The target is a bacterial type II toxin-antitoxin system MqsA family antitoxin.

Target sequence: MKCVICKNGETHHGHVTVTVEREQLIVIIKDVPAEVCSNCGEYYLSEPIAKTVLTQGEEAVKKGIEVEIRRFAA

Starting antibody Fv, numbered sequentially along each chain: VH: EVQLVESGGGLVQPDGSLRLSCAVSGYPKYSPPSMNWIRQAPGKGLEWVASVDWTGYTYYNPSVKGRITISRDDSKNTFYLQMNSLRAEDTAVYYCARQRLQLGENYINVWGQGTLVTVSS VL: DIQLTQSPSSLSASVGDRVTITCRASQSIIDSYRKSLNWYQQKPGKAPKLLIYAASNLQSGVPSRFSGSGSGTDFTLTISSLQPEDFATYYCQQYYSLRLTFGQGTKVEIK

Backbone model:
Amino acid sequence: MKCVICKNGETHHGHVTVTVEREQLIVIIKDVPAEVCSNCGEYYLSEPIAKTVLTQGEEAVKKGIEVEIRRFAA
Amino acid sequence: EVQLVESGGGLVQPDGSLRLSCAVSGYPKYSPPSMNWIRQAPGKGLEWVASVDWTGYTYYNPSVKGRITISRDDSKNTFYLQMNSLRAEDTAVYYCARQRLQLGENYINVWGQGTLVTVSS
Amino acid sequence: DIQLTQSPSSLSASVGDRVTITCRASQSIIDSYRKSLNWYQQKPGKAPKLLIYAASNLQSGVPSRFSGSGSGTDFTLTISSLQPEDFATYYCQQYYSLRLTFGQGTKVEIK
């Protein structure tokens, strides 16, 4: 699709790293499927992917682990 | 196509309250940004006020903690800044701003036009 | 909080001049992943506009006369050949902390 942020690029299927940060905590979720703008790097998640990422991020934060790196699991 | 439009500014007396709104259009709500309120007093620099991240977690400038609350309503694609116990030093243009979140590369890439809050003594 | 101090607070220069603005952080804002500093341009009556991200990366649509450099606590914005449209105030901003901070700004005036 046409990128709604830069308005100059097209998005293509790719994978991105999504993060959740707190003062003493970082959760890194690798290989999240996304549409990625080739011009500016902005990314867009589908609704099912975004909900899964949110759920995984919330679960990781609840564990109280100071650092967690995980791969996306559909 | 992405637009942020602030509203709710105006003249208010000291100790008064205001609620600012930031309406978001042209943006897929399933991208995980951080939304910010940033203010600028007349003739002064930029000051970060508050953020809400894509998970709903909120962060505040210590200078406003306890008086100011940021929130969001995903059903209306709108962000709010509730300001209480207003003081003269809160007089500023308030910007709603979208921060792109990516490990290694964070920046504010969309700003609203701003809404003026004047606290008259 | 991480304080950012810009130098100079203001400057006056001629079209064509090389302009350099510095930003010093009260602590290091880098790690192995990131140089957590951005530069914004603000013209009177307008919202800020991103110029440089992650210390040295030029934002799409920004003229190549703008460049950024630096590491640790010391960062620099350079305008290689000042143009009339570069009359503005410039701000550095850090995101190393979740609580964002801006430098106090540098006003650039054209002679």

All structures here are computed, and the effect of each replacement is inferred from prediction rather than measured.

The VH D53T variant's affinity for the target is estimated to be lower than that of the starting design, the first baseline. VH Asp53 forms a salt bridge with target Arg22 (residues without a VH or VL label belong to the target). Neutral threonine cannot supply that charge, a plausible cause, although the variant's placement is too uncertain to read its contacts.

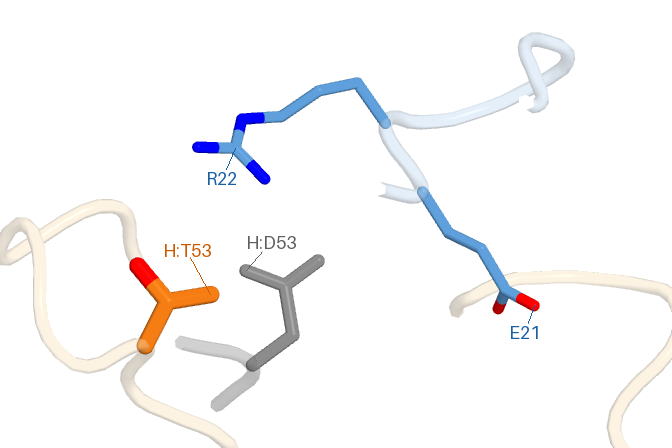
VH D53T near Glu21 and Arg22, with the old side chain gray, the new one orange and target residues blue. These views use one predicted model apiece and draw its polar contacts as dashes; the text goes by what most predictions agree on, which may be fewer bonds.

Carrying VH Y59H, the antibody is predicted to bind about as well as the baseline. VH Tyr59, in CDR-H2, hydrogen-bonds to the Glu21 backbone, while histidine makes no lasting contact. The bond appears dispensable, and the baseline stands.

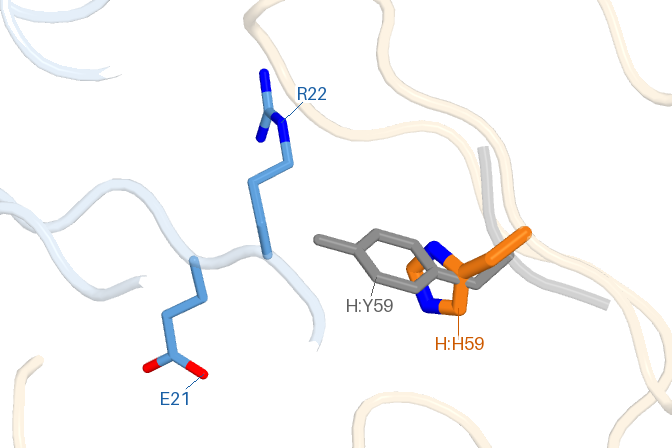
VH Y59H beside Glu21 and Arg22.

With VH P28V + VH S31N, the antibody is expected to attach far more firmly. In CDR-H1, VH Val28 adds Val4 to proline's contact with Tyr44. VH Asn31 keeps serine's hydrogen bond to the Tyr43 backbone, adds one to Glu42, and rests against Ile5 and Tyr44. VH Tyr30 also gains a backbone bond with Leu45. Both replacements enter the baseline.

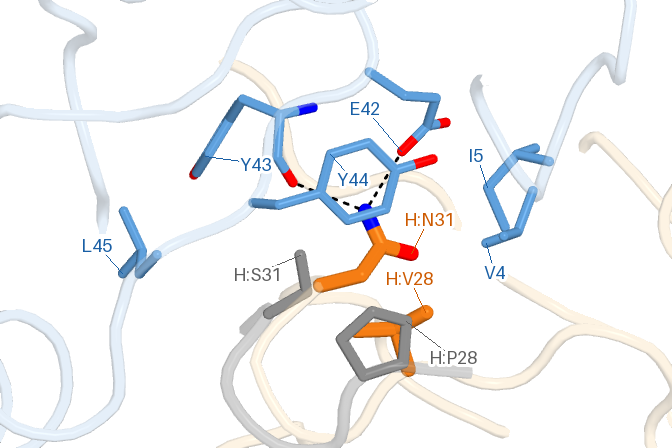
VH P28V and VH S31N with Val4, Ile5 and Glu42 through Leu45.

Estimated affinity for VH P32V + VH W54F + VH E105R falls far below the baseline. VH Val32 and VH Phe54 retain their predecessors' contacts and add Leu45 and Val20, respectively, while VH Arg105 reaches the Cys40 backbone. Elsewhere, bonds to the Ile5 and Gly41 backbones disappear. Added contacts evidently need not improve the fit.

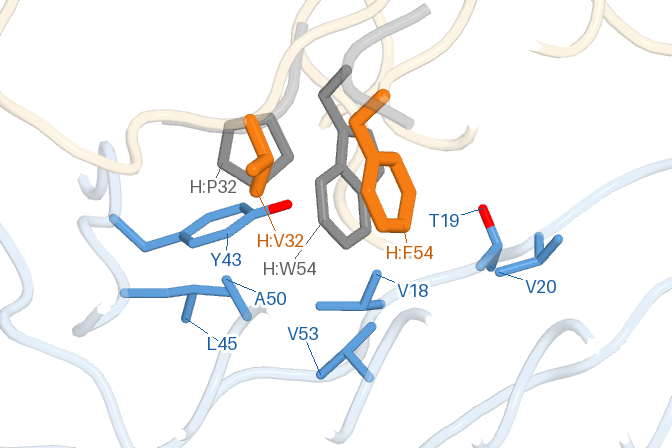
VH P32V and VH W54F amid Val18, Val20, Tyr43, Leu45 and Val53.

VH N31Q makes a much weaker predicted binder. Glutamine still reaches Glu42 and Tyr44 but loses Ile5 and the bond to the Tyr43 backbone. Its extra methylene probably carries the amide too far to serve both hydrogen-bond partners.

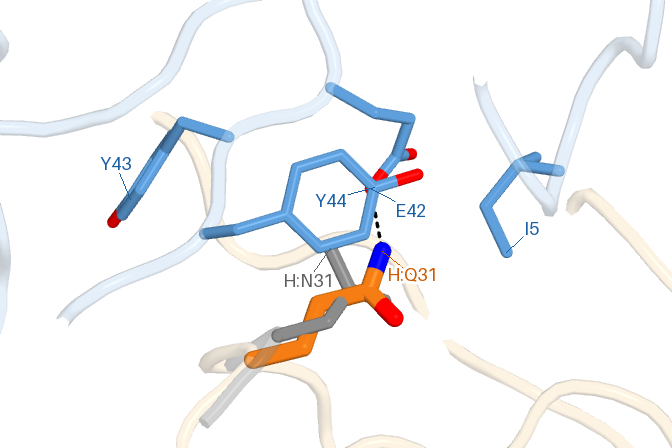
VH N31Q with Ile5, Glu42, Tyr43 and Tyr44.

Carrying VH R98V, the antibody is modelled to hold far less firmly. VH Arg98, at the base of CDR-H3, lies against Ile5 and forms a salt bridge with Glu42. Valine does neither, suggesting that this position needs reach and positive charge.

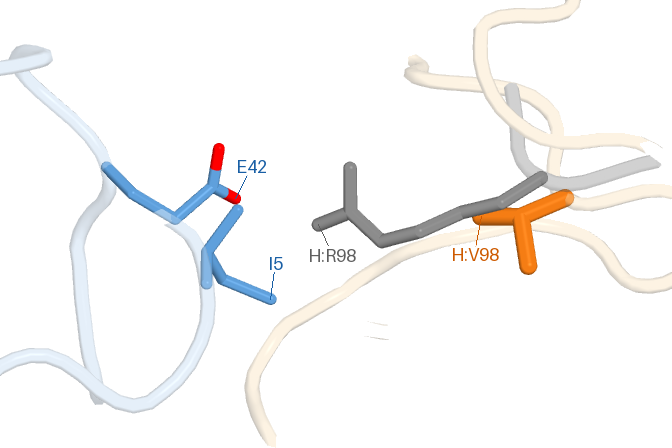
VH R98V near Ile5 and Glu42.

The affinity of VH M35I + VH Y59A + VL K35Y is estimated to exceed the baseline's, and all three are kept. None of the new residues steadily touches the target, and the VH Tyr59 bond to Glu21 is gone. The benefit may be indirect: VH Tyr57 now bonds to Glu23, VL Tyr33 meets Ile26, and VL Arg34 bonds to the Gln24 backbone. No single replacement can be credited.

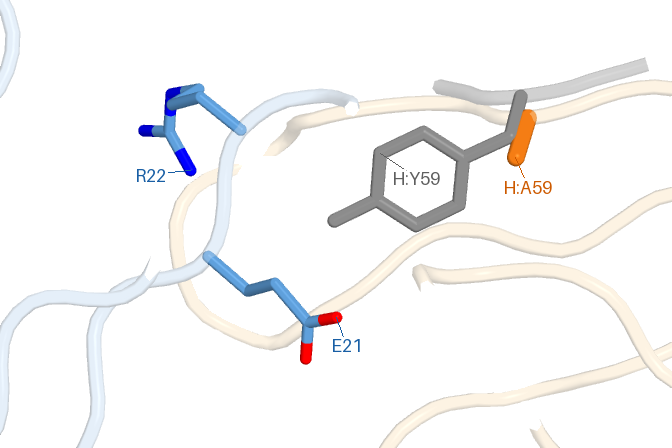
VH Y59A beside Glu21 and Arg22.

With VL Y33S, the antibody is predicted to be a far weaker binder. The tyrosine ring in CDR-L1 covers a hydrophobic patch of Ile26, Ile28, Val67 and Ile69, which small, polar serine leaves bare. Neighboring VL Arg34 also loses its bonds to Gln24 and Glu66, so the ring may anchor the loop.

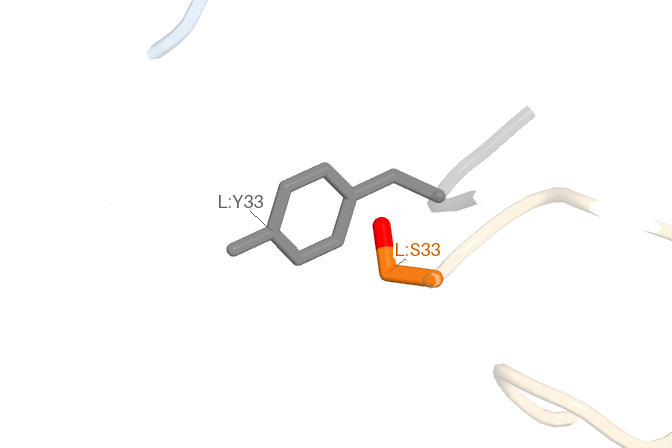
VL Y33S, with the old binder laid onto the new pose and no target residue close enough to draw.

VH R98G + VL S97G is expected to loosen attachment. VH Gly98 gives up Ile5 and Glu42, as valine did. In CDR-L3, VL Ser97 bonds to the Glu23 backbone, whereas glycine only grazes that region. Either loss could contribute.

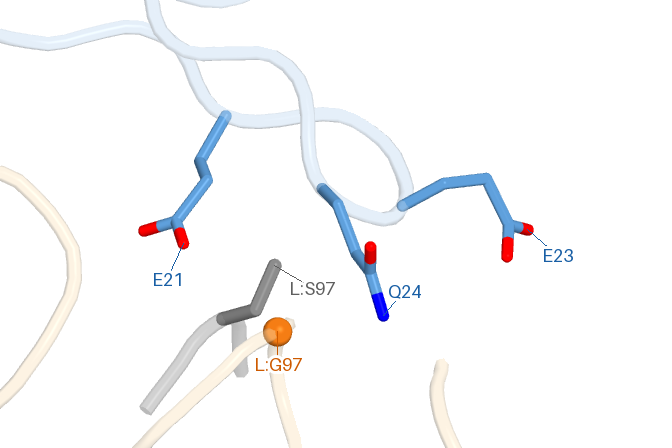
VL S97G with Glu21, Glu23 and Gln24.

The VL L98Y variant has a lower estimated affinity than the baseline. Leucine nestles against Glu21, Arg22 and Glu23, but tyrosine touches only Glu21, and the salt bridge from VH Asp53 to Arg22 breaks. The larger ring seems to fit this turn poorly.

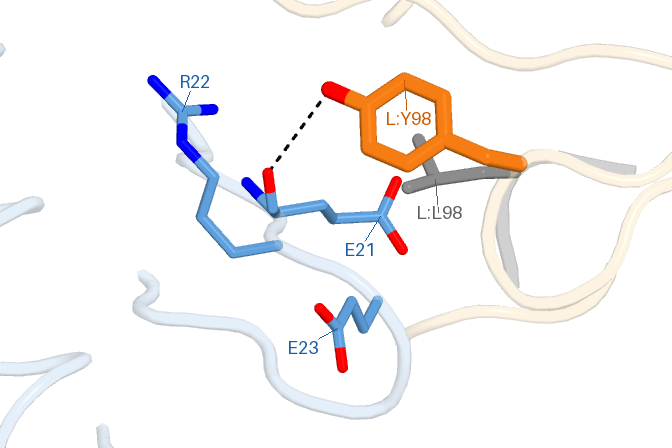
VL L98Y against Glu21, Arg22 and Glu23.

Carrying VH Y30L + VH R98K, the antibody is a much weaker binder in the model. VH Lys98 preserves arginine's contacts. VH Leu30, however, trades tyrosine's hold on Leu45, Glu47 and Ala50 for Tyr44 alone, and VH Asn31 loses its bonds to Glu42 and Tyr43. This points toward a displaced CDR-H1, without clearing the lysine.

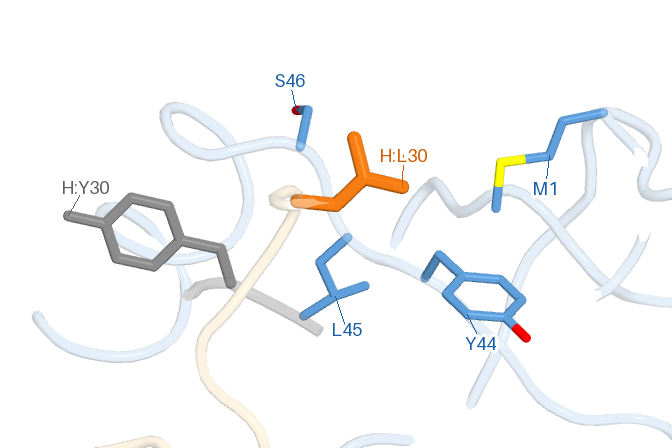
VH Y30L near Tyr44, Leu45 and Ser46, with the old binder laid onto the new pose.

With VH P32R, attachment is predicted to be about equally firm, so the baseline stays. Proline lies against Tyr43 and Leu45; arginine instead meets Ala50 and forms a salt bridge with Glu47. VH Tyr30 loses those same partners and VH Asn31 loses Glu42, perhaps cancelling the gain.

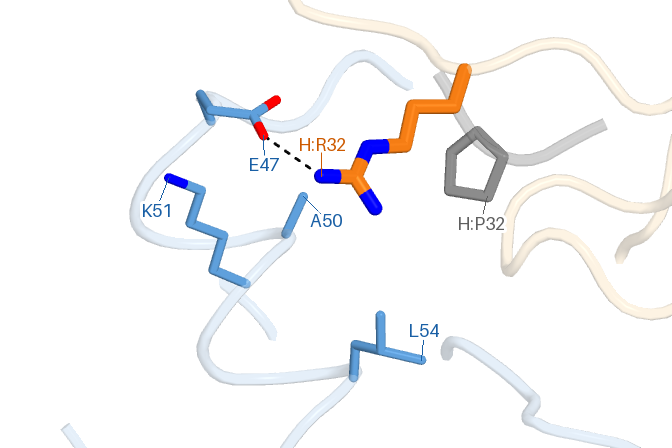
VH P32R near Glu47, Ala50, Lys51 and Leu54, with the old binder laid onto the new pose.

Estimated affinity drops sharply for VH Y57G + VH R100L + VL Y33T. These remove the VH tyrosine contacting Arg22 and Glu23, the VH arginine bonding to Cys40 and Glu42, and the VL ring on the hydrophobic patch. No reliable pose emerges, so the losses cannot be separated.

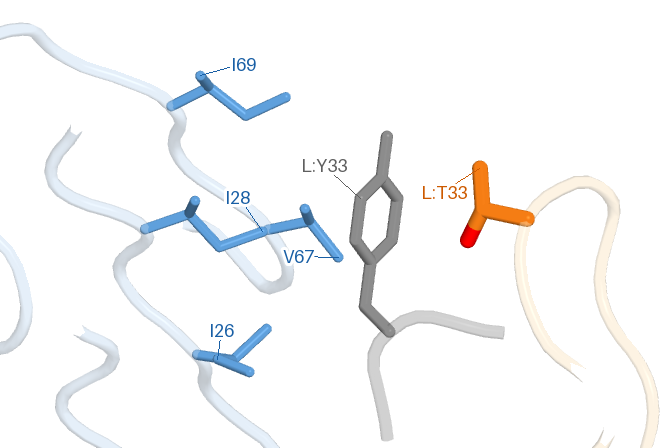
VL Y33T with Ile26, Ile28, Val67 and Ile69, the variant laid onto the earlier design's pose.

VH P33F gives a stronger predicted binder and joins the baseline. Neither proline nor phenylalanine here makes steady contact with the target. VH Tyr30 gains a hydrogen bond to Glu47, while VL Tyr33 loses Ile26. CDR-H1 may settle differently, but the contacts do not clearly explain the gain.

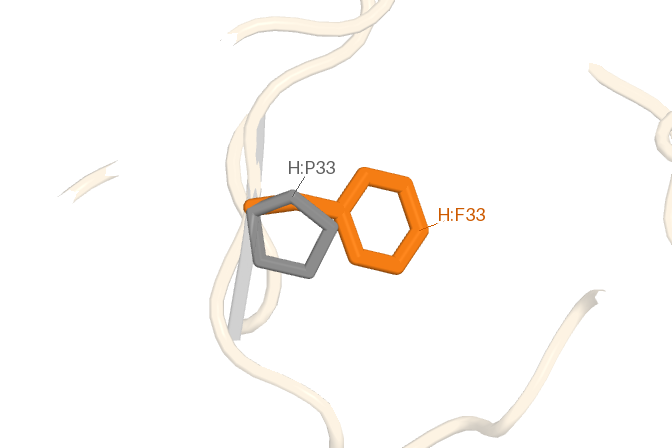
VH P33F, with no target residue close enough to draw.

Carrying VH R100G + VL R34Y, the antibody is expected to attach far less firmly. VH Gly100 forfeits the Cys40 backbone bond and the Glu42 salt bridge. VL Tyr34 keeps Ile26 but loses the Gln24 backbone bond and the Glu66 salt bridge. Removing two positive partners from this acidic surface is a likely cause.

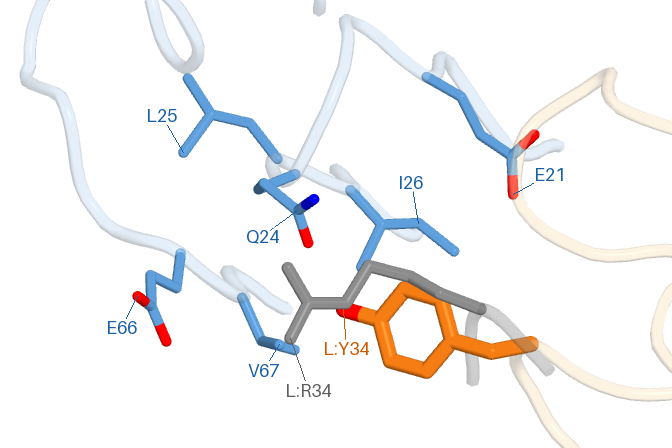
VL R34Y with Glu21, Gln24, Ile26 and Glu66.

The estimated affinity of VH N31Y + VH Y57D + VL L98H is far below the baseline's. VH Tyr31 touches more residues than asparagine but lacks the Tyr43 backbone bond. VH Asp57 keeps Arg22 and loses Glu23, which may repel it. VL His98 retains only Glu21, now bonding to its backbone, and the salt bridge from VH Asp53 breaks again.

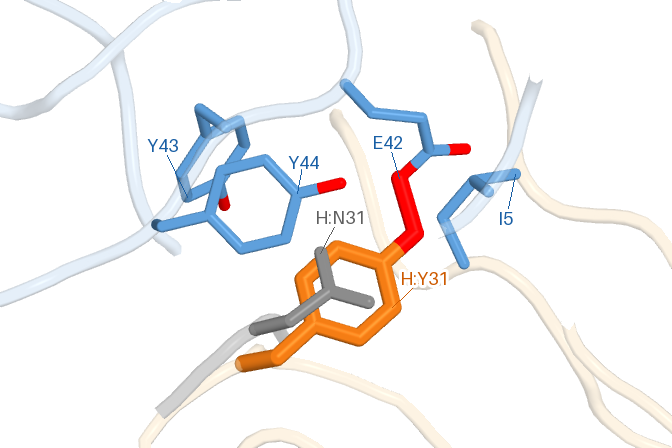
VH N31Y with Ile5, Glu42, Tyr43 and Tyr44.

With VH V28P + VH N31Q + VH T58K, the antibody is predicted to be a weaker binder. Restoring proline sacrifices Val4, while VH Gln31 bonds to the Leu45 backbone instead of Glu42 and Tyr43. VH Tyr30 loses its bonds to Leu45 and Glu47, again suggesting a shifted loop. VH position 58 stays out of contact.

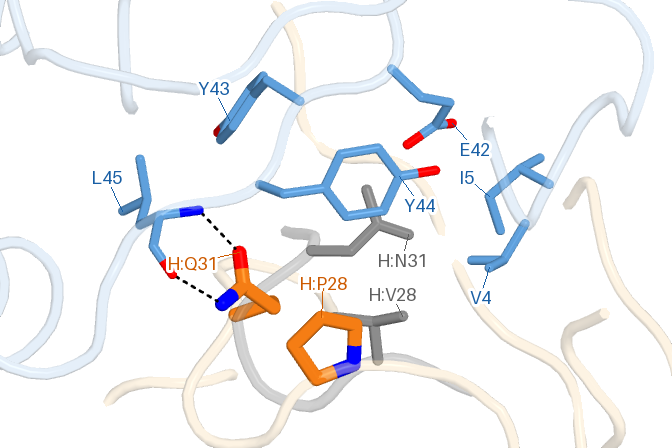
VH V28P and VH N31Q with Val4, Ile5 and Glu42 through Leu45.

VH Y30H + VH P32F is modelled to weaken attachment greatly. VH His30 retains tyrosine's contacts except Ala50, and VH Phe32 adds Val18 and Thr19 to Tyr43. Yet VH Arg98 leaves Ile5, and VL Arg34 loses Gln24 and Glu66. The added bulk may tilt the antibody, though neither replacement is tested alone.

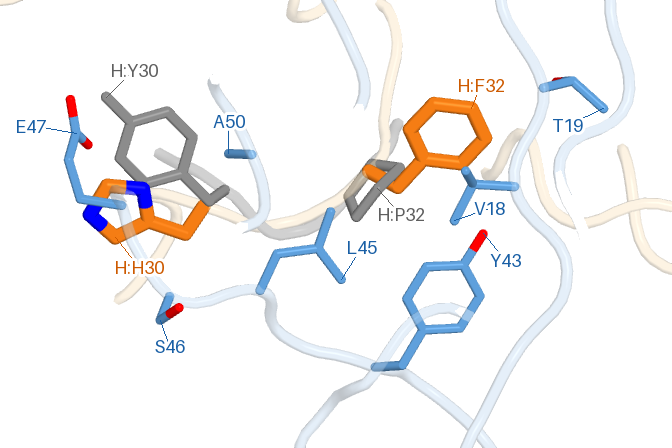
VH Y30H and VH P32F with Val18, Thr19, Tyr43, Leu45, Glu47 and Ala50.

The best design overall carries VH P28V + VH S31N + VH P33F + VH M35I + VH Y59A + VL K35Y. It has a confidently modelled interface and is predicted to bind far more strongly than the start.

Final sequence: VH: EVQLVESGGGLVQPDGSLRLSCAVSGYVKYNPFSINWIRQAPGKGLEWVASVDWTGYTAYNPSVKGRITISRDDSKNTFYLQMNSLRAEDTAVYYCARQRLQLGENYINVWGQGTLVTVSS VL: DIQLTQSPSSLSASVGDRVTITCRASQSIIDSYRYSLNWYQQKPGKAPKLLIYAASNLQSGVPSRFSGSGSGTDFTLTISSLQPEDFATYYCQQYYSLRLTFGQGTKVEIK

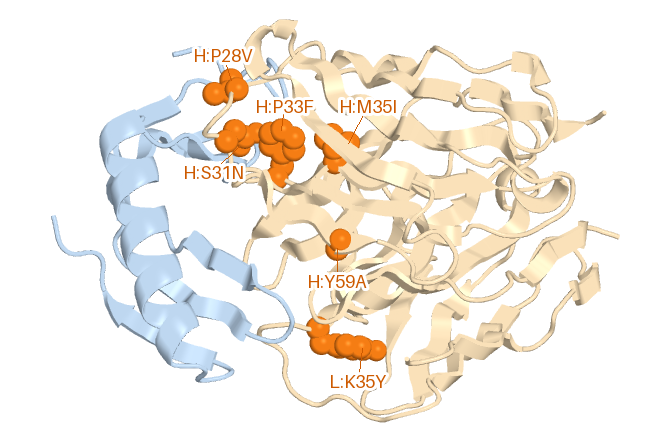
The final complex, with the target pale blue, the binder pale orange and side chains that differ from the start as orange spheres.

The predictions favor a binder that follows the target's Cys40 to Glu47 stretch closely. Asparagine at VH 31 bridges Glu42 and the Tyr43 backbone, flanked by valine at VH 28 against Val4 and Tyr44 and tyrosine at VH 30 along Leu45, Glu47 and Ala50. Charges are best complemented, with arginines at VH 98 and VH 100 for Glu42, arginine at VL 34 for Glu66, and aspartate at VH 53 for Arg22. The patch around Ile28, Val67 and Ile69 favors a large ring at VL 33, while the Glu21 to Glu23 turn suits leucine at VL 98 and tyrosine at VH 57.

The predictions argue against longer side chains at VH 31, rings at VL 98, small polar residues at VL 33, and neutralizing the salt-bridge partners. VH 59 tolerates change, and positions without direct contact, such as VH 33, can still help. Extra contacts are a poor guide when they come at the cost of established ones.